# Antibody Fv mutants against an anti-sigma factor antagonist

Target, the anti-sigma factor antagonist (residues written without a prefix): MQMTLGEAGGALVIELRETRLDAAVAIRFKDAIRSATAHPGSPVILDLGKVEFMDSSGLGAIVGAMKLLGPERPLEIAALSPGVRKVFRLTRMDTVFRIHDRAPDAQALPAAG

Starting Fv (heavy-chain residues prefixed H:, light-chain residues L:, each chain numbered sequentially): VH: QVQLVQSGAEVKKPGSSVKVSCKASGGSVRKLFISWVRQAPGQGLEWMGWIYPILGRINYAQKFQGRVIITADESSNTAYMELNSLKSEDTAVYYCAKEPEIDLGLDDEDSLGYLDIWGQGTMVTVSS VL: DIVLTQTPLSLPVSLGDQASISCRSSQSYVDEYGNTFLHWYLQKPGQSPKLLIYKVSNRDSGVPDRFSGSGSGTDFTLKISRVEAEDLGVYFCSQAESSTQFTFGAGTKLELK

Computed backbone of the complex, before any changes:
């Protein structure tokens, strides 16, 4: 699972470097998020700027990540492509998450590991 | 083509609860937005809530919040609506209805709130 | 809260007449893709509602072309160019503005004179 970790203003920024978030990737996503969120920071901002395709397995993985973090550590989404934004809209997930137009500029962190 | 078949009519006393089932065939309830809509005798239509089981999403109309419970059971391919603390004003025909299935990754059209297939309705009568 | 006002509440016709039914919304809503989620249903006596028109002007599969929908903003119209006996019943408009605001009009009964 390819991710880049950063910090911005107390938030943990996770850049997903996959171009697809589907069934093939979703299983590994949950483990990678657990590892990444060993770093402190709130909210957790998931940068999906490189993701060009998403299906219901990918959305389910994001919901799973939100549940893993719990209500005290919000998961927020950033940089949705037009296609993925429509997926959030069609599934009404755009009402569940705070969605940023762009990810914040972040200072790089060491890979969790 | 998806079909929705509902449980039979019920007669209930005030203060009790009713649970109406809506069984899907020709498709999976997991992948559908299923709404519940009721119609009191001689009256119009009133939306109660929807469920989208694949993502675990449920929304209720404000007026029913706290009295209605909408669930789905994927193993029986059935959605349920339970209405608690029944009053005579709850006497109505209760419908389940679906929106078109969303096929992510294809040319899906935004389908917010249009109900293309309806169940046959379940009459619930609340009387003492 | 959205209120949909249908007029008339009762529309007596002769077979072959043109019929026009109005639906006025208390709030205008158009999403970022230009969609208005205003829909029309027909309920024949003893039957469940059936979808006729979705998103203002799109006929559902199998709906005859004598049915047309139009409108924008807060004013919407369903027209039947030549009423047939199978068209008799109660017509409902509906509007969805958000995932929690689905509203129906009170209905218009299309009936023989």
């Amino acid at each position: 699972m390819q991710m880049t970790l950063g910090e911005a203003g107390g938030a943990l920024v996770i850049e997903l470097r996959e171009t697809r978030l589907d069934a093939a990737v979703a299983i590994r996503f949950k483990d990678a998020i657990r590892s990444a969120t060993a770093h402190p920071g709130s909210p957790v901002i998931l940068d999906l700027g490189k993701v060009e395709f998403m299906d219901s397995s990918g959305l389910g993985a994001i919901v799973g990540a939100m549940k893993l973090l719990g209500p005290e550590r919000p998961l927020e989404i950033a940089a949705l492509s037009p296609g993925v934004r429509k997926v959030f809209r069609l599934t009404r997930m755009d009402t569940v998450f705070r969605i940023h137009d762009r990810a914040p500029d972040a200072q790089a962190l060491p890979a969790a590991g | 083509q998806v079909q929705l078949v509902q449980s039979g009519a019920e007669v209930k006393k005030p203060g009790s609860s009713v649970k109406v089932s809506c069984k899907a065939s020709g498709g999976s309830v997991r992948k559908l937005f299923i709404s519940w809509v009721r119609q009191a005798p001689g009256q119009g239509l009133e939306w109660m809530g929807w469920i989208y089981p694949i993502l675990g999403r449920i929304n209720y109309a404000q007026k029913f919040q706290g009295r209605v419970i909408i669930t789905a059971d994927e193993s029986s391919n059935t959605a349920y609506m339970e209405l608690n603390s029944l009053k005579s004003e709850d006497t109505a025909v209760y419908y389940c209805a679906k929106e078109p299935e969303i096929d992510l990754g294809l040319d899906d059209e935004d389908s917010l709130g249009y109900l293309d297939i309806w169940g046959q309705g379940t009459m619930v009568t609340v009387s003492s | 809260d959205i209120v949909l006002t249908q007029t008339p509440l009762s529309l007596p016709v002769s077979l072959g007449d043109q019929a026009s039914i109005s639906c006025r919304s208390s709030q205008s809503y158009v999403d970022e893709y230009g969609n208005t989620f205003l829909h029309w249903y027909l309920q024949k006596p003893g039957q469940s509602p059936k979808l006729l028109i979705y998103k203002v002007s799109n006929r559902d599969s199998g709906v005859p072309d004598r049915f047309s929908g139009s409108g924008s903003g807060t004013d919407f119209t369903l027209k039947i160019s030549r009423v047939e006996a199978e068209d008799l019943g109660v017509y409902f408009c509906s509007q969805a503005e958000s995932s929690t605001q689905f509203t129906f009009g009170a209905g218009t009964k299309l009936e023989l004179k």

All structures and binding effects described here were predicted by computation, and none was measured in an experiment.

1. H:R57->Y in CDR-H2 and L:Y33->W in CDR-L1 were made together, and predicted binding was improved over the starting design. H:R57 had hydrogen-bonded to the backbone of R92 and rested against M93 and V96. The tyrosine gave up that bond but kept both nonpolar contacts and reached M66. L:Y33 had only grazed P82 and K86, whereas the larger tryptophan lay against K86 and R89, whose long side chains suit a broad aromatic face. Elsewhere, H:L104 met L90, L:T100 met T95, and L:E32 formed a salt bridge with R85. Neither mutation could be credited alone. The double mutant became the reference.

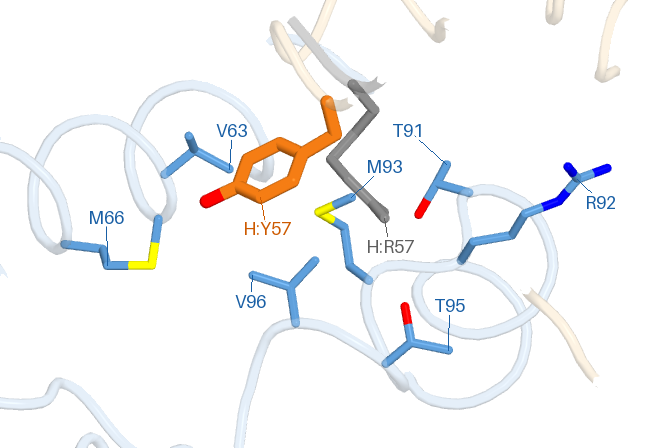
H:R57->Y near R92, M93, V96 and M66, with the old side chain gray, the new one orange and target residues blue. Each close-up shows one of several predicted models, with close polar atoms joined by dashes; a bond that most other predictions lack is treated as absent in the text.

2. L:F102->I, in CDR-L3, left predicted binding unchanged. The phenylalanine had only brushed R92, and the smaller isoleucine made no lasting contact with the target. H:D108 gained a backbone hydrogen bond with K86, while L:T100 lost touch with T95. The ring apparently contributed little to the interface, and another hydrophobic residue could stand in for it. The reference kept L:F102.

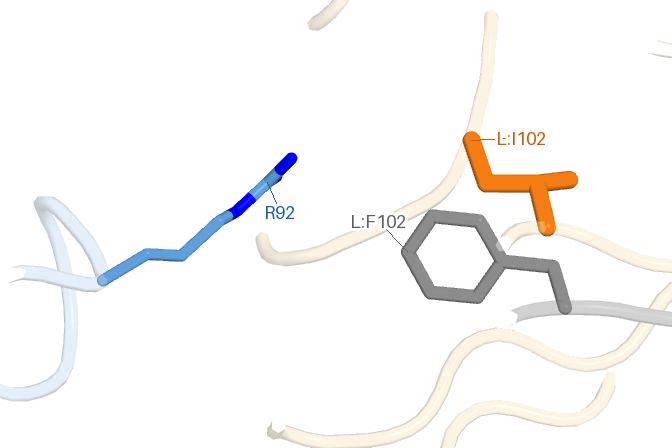
L:F102->I, shown with target residue R92.

3. The CDR-L3 mutation L:T100->N was predicted to be advantageous. Threonine had simply leaned against T95. Asparagine hydrogen-bonded to both R89 and T95 and also lay against R92. Its amide extends farther than the threonine hydroxyl and can both donate and accept hydrogen bonds, which probably suited this polar, arginine-rich patch. This mutant became the reference.

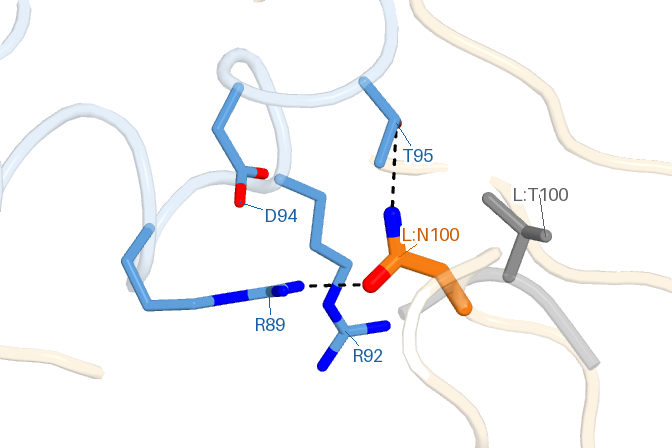
L:T100->N among target residues R89, R92, D94 and T95.

4. L:N35->D, in CDR-L1, was predicted to be tolerated, with no gain. Neither the amide nor the similarly shaped carboxylate held any steady contact with the target. An extra negative charge might seem attractive against a site rich in arginine, but this one found no partner. The mutation was not carried forward.

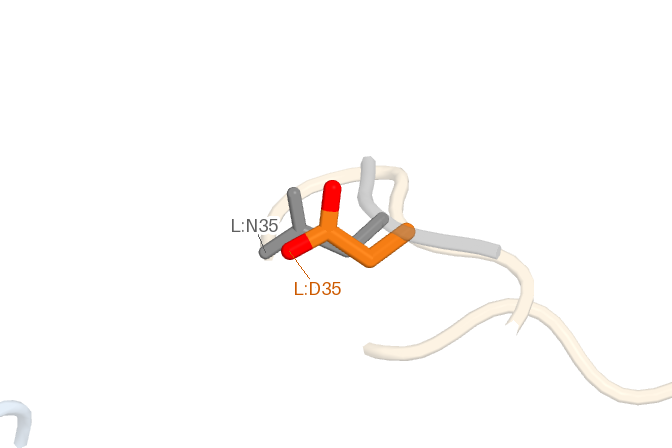
L:N35->D, with no target residue near enough to be drawn.

5. A mutant combining H:Y52->N in CDR-H2 with H:L104->F in CDR-H3 was disfavored by the calculation. At H:52, a ring resting on T91 gave way to a small amide that hydrogen-bonded to the T91 backbone. H:L104 had fitted among D55, S56, V87, L90 and T91, but phenylalanine kept only S56, V87 and T91. The nearby H:I102 also lost its contact with L90. Poorer coverage of the hydrophobic L90 was a plausible cause, since a flat ring need not fit where a branched leucine does. The loss of the tyrosine could also have been responsible, as the mutations were not tested separately. Both were discarded.

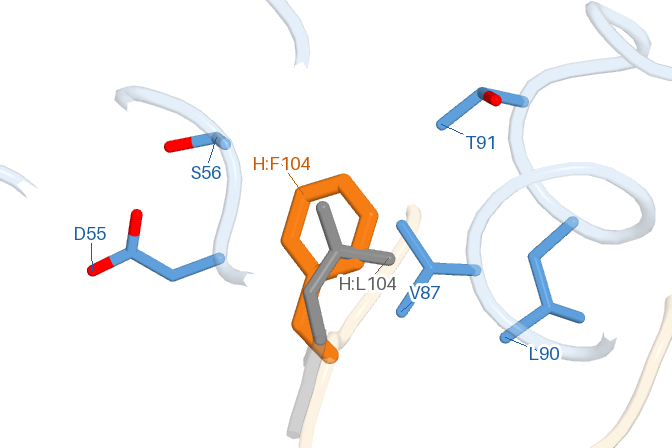
H:L104->F with target residues D55, S56, V87, L90 and T91.

6. With L:E97->D in CDR-L3, the mutant was superior by the score. The mutation kept the negative charge and shortened the side chain by one methylene, and neither residue engaged the target steadily. The visible changes were on the other chain, where H:Y57 gained a contact with R92 and a hydrogen bond to T95. A small adjustment of the loops might have linked these events, but the contacts at L:97 itself did not explain the result. The mutant was adopted as the reference.

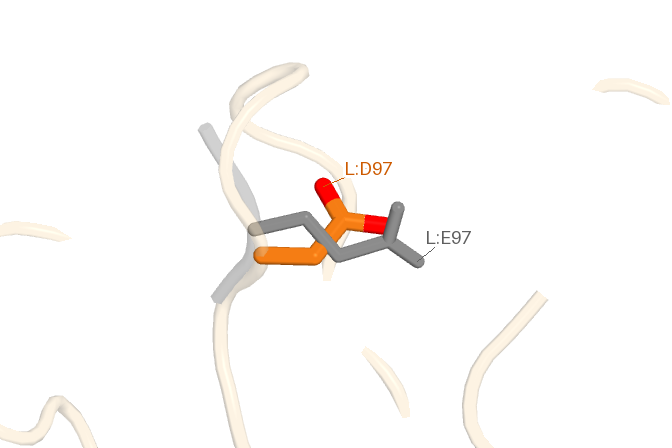
L:E97->D, with no target residue within drawing range.

7. H:G105->E, in CDR-H3, made no appreciable difference to predicted binding. Glycine, which lacks a side chain, had scarcely reached F53. Glutamate lay against that ring but brought its carboxylate close to the likewise negative D55. The added contact and the repulsion may have offset each other, or both may have been too weak to matter. The reference retained glycine.

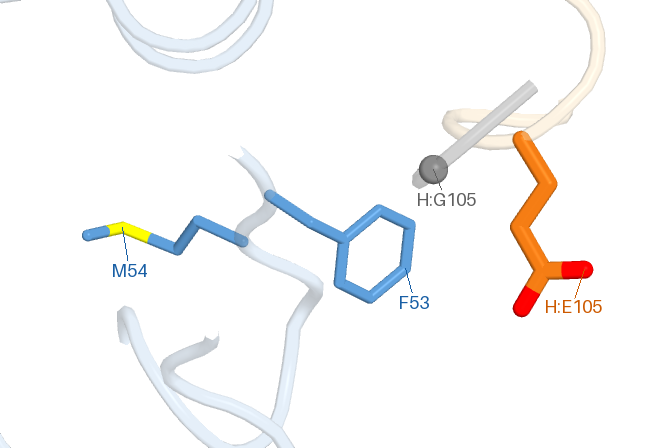
H:G105->E beside target residues F53 and M54.

8. Predicted binding was reduced by L:Y29->H in CDR-L1. The tyrosine had hydrogen-bonded to R89 in the starting design, but in the reference it made only a glancing contact with that residue. The shorter histidine had no steady contact at all. So faint an interaction hardly accounted for the loss, and the tyrosine may also have supported the shape of its loop. L:Y29 stayed.

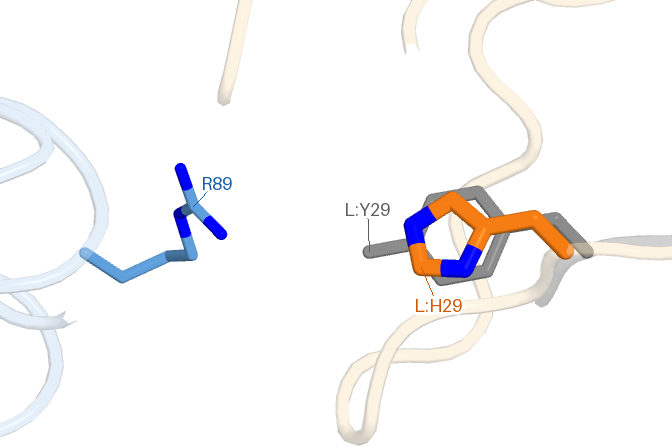
L:Y29->H, shown with target residue R89.

9. The calculation favored H:Y57->H in CDR-H2. Tyrosine had lain against R92, M93 and V96 and hydrogen-bonded to T95. Histidine kept the R92 and M93 contacts, gave up V96 and T95, and formed a hydrogen bond to the R92 backbone, as the original arginine had done. L:N100 also lost its hydrogen bond to T95. The gain therefore did not come from touching more of the target. A reasonable inference was that the compact imidazole combined ring contact with a well-placed backbone bond, without bringing a full positive charge near R92. This mutant became the reference.

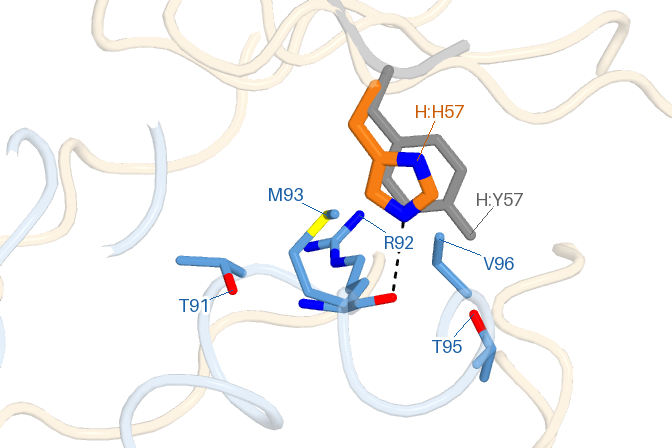
H:Y57->H with target residues T91, R92, M93, T95 and V96.

10. L:N100->D, in CDR-L3, was neither superior nor inferior by the score. The hydrogen bond from asparagine to R89 became a salt bridge, and the contact with R92 persisted. However, the new carboxylate also sat close to the target's D94. Repulsion from D94, along with the cost of stripping water from a charged group, could have cancelled the benefit of the salt bridge. The neutral amide served equally well and remained in the reference.

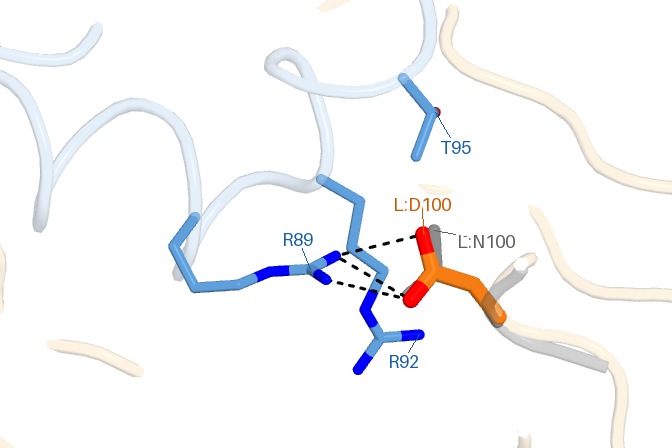
L:N100->D near target residues R89, R92 and T95.

11. H:G105->E was tried again, now on the reference carrying H:H57, and predicted binding was unchanged. Glutamate once more turned a marginal approach to F53 into a real contact, and L:N100 regained its hydrogen bond to T95. This time no close approach to the charge of D55 was seen, yet there was still no benefit. That suggested the F53 contact was itself worth little, at least when made by glutamate. Glycine was kept.

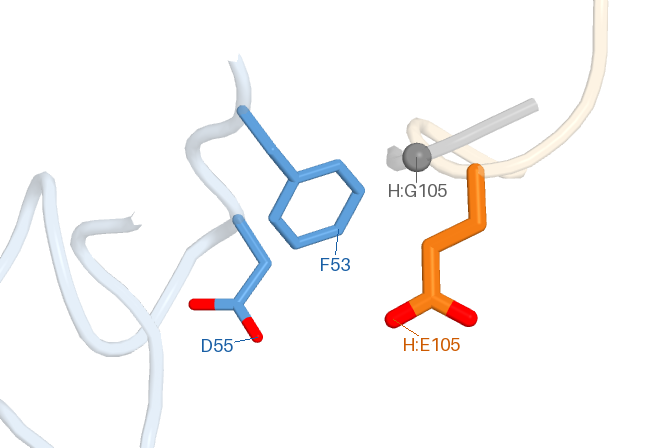
H:G105->E with target residues F53 and D55.

12. H:L55->P, in CDR-H2, was predicted to be severely damaging. Leucine had nestled against L59, T91 and M93, a largely nonpolar patch well matched to its branched side chain. Proline lost all of these contacts and only skimmed V63 and K67. Its neighbors shifted too, with H:I54 meeting L59 and V63, and H:H57 hydrogen-bonding to the T91 backbone. Proline has a short reach and restricts the backbone, so it probably both vacated the hydrophobic patch and altered how the loop sat on the target. The new contacts did not compensate, and the reference kept H:L55.

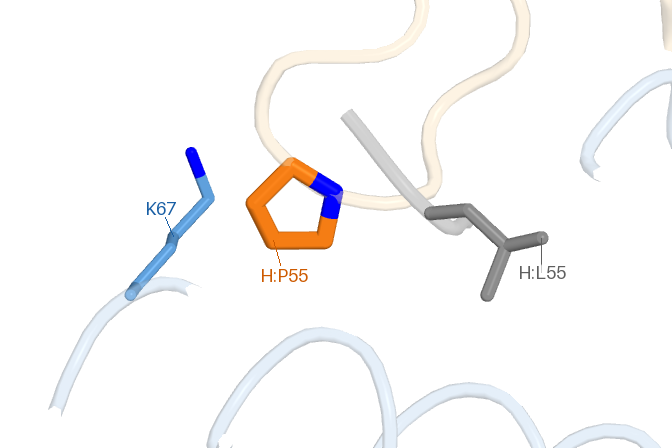
H:L55->P near target residue K67, with the old binder laid onto the new pose.

13. The calculation was indifferent to H:L115->M in CDR-H3. Neither leucine nor methionine was in regular contact with the target, and the two are hydrophobic and of similar size. The hydrogen bond between L:N100 and T95 reappeared, again without a predicted benefit. This conservative exchange was not retained.

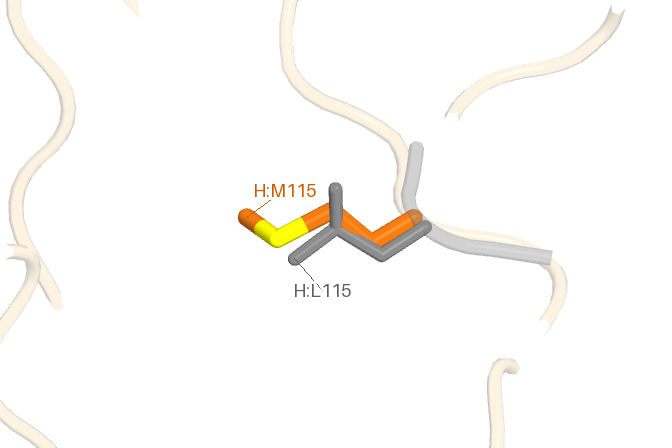
H:L115->M, with no target residue close enough to appear.

14. L:S98->W, in CDR-L3, was predicted to be tolerated but brought no advantage. Serine had been at the fringe of R89 and T95, and tryptophan came no closer to engaging them despite its much greater size. The ring presumably pointed where there was little target surface to cover, so the added bulk went unused. The reference kept serine.

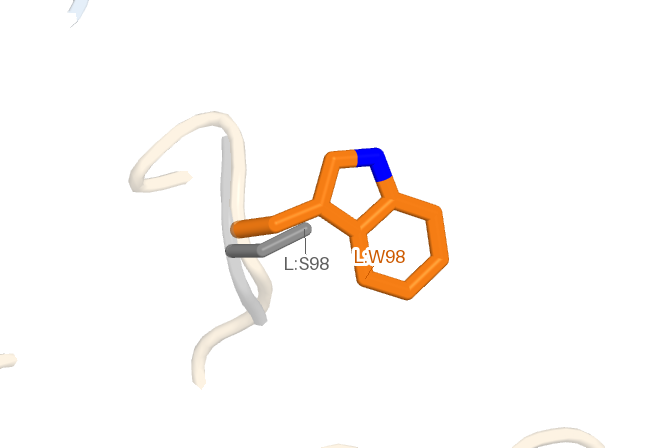
L:S98->W, with no target residue lying near enough to be shown.

15. After H:I54->E in CDR-H2, predicted binding stayed about level. Isoleucine had rested against S56. Glutamate preserved that contact and added a hydrogen bond to the serine, while L:N100 again bonded to T95. A hydrogen bond that merely replaces one with water often yields little, which may have been the case here. The mutation was not adopted.

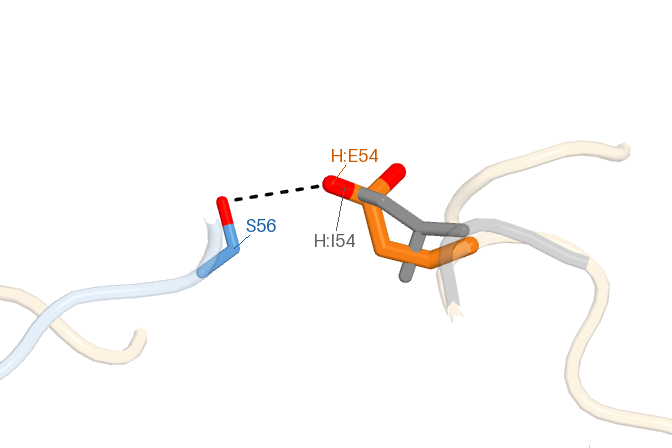
H:I54->E beside target residue S56.

The best design overall was mutant 9, which differed from the start by H:R57->H, L:Y33->W, L:E97->D and L:T100->N. It was far superior to the starting design by the score, and its interface was predicted with confidence.

Final Fv: VH: QVQLVQSGAEVKKPGSSVKVSCKASGGSVRKLFISWVRQAPGQGLEWMGWIYPILGHINYAQKFQGRVIITADESSNTAYMELNSLKSEDTAVYYCAKEPEIDLGLDDEDSLGYLDIWGQGTMVTVSS VL: DIVLTQTPLSLPVSLGDQASISCRSSQSYVDEWGNTFLHWYLQKPGQSPKLLIYKVSNRDSGVPDRFSGSGSGTDFTLKISRVEAEDLGVYFCSQADSSNQFTFGAGTKLELK

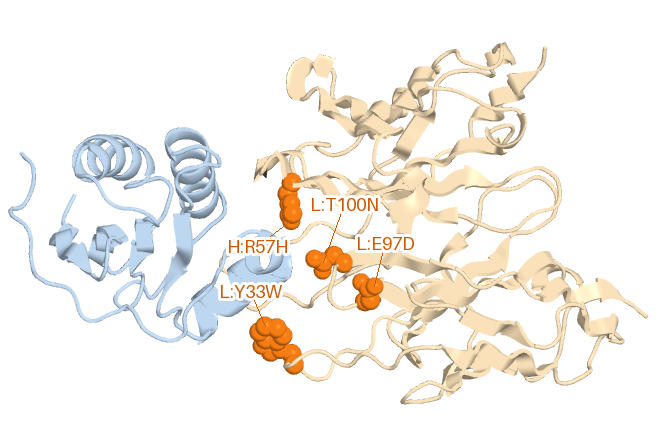
The whole final complex, with the target pale blue, the binder pale orange and the side chains that differ from the start as orange spheres.

Taken together, the predictions favored a binder that covered the target's nonpolar surface with aliphatic side chains and surrounded R92 with rings and an acid. H:L55 covered L59, T91 and M93, while H:L104 lay against S56, V87, L90 and T91, with H:I102 and H:D110 also meeting L90. R92 was enclosed by H:F33, H:W50, H:L112 and a salt bridge from H:E99, and H:Y52 joined H:F33 against T91. Several of these positions were never mutated, so their roles rested on the modelled contacts alone. At H:57, the calculation preferred histidine, which bonded to the R92 backbone, over tyrosine.

On the light chain, the predictions favored a small polar group able to bond to R89 at L:100, with asparagine and aspartate doing equally well. The best design also placed L:W33 against K86 and R89 and paired L:E32 with R85, although neither was tested alone. Aspartate was preferred to glutamate at L:97, and tyrosine to histidine at L:29, for reasons the contacts left unclear.

The predictions argued most strongly against proline at H:55, and also against replacing H:Y52 and H:L104 together with asparagine and phenylalanine. Added negative charge at L:35, H:54 or H:105, and added bulk at L:98, offered no predicted gain.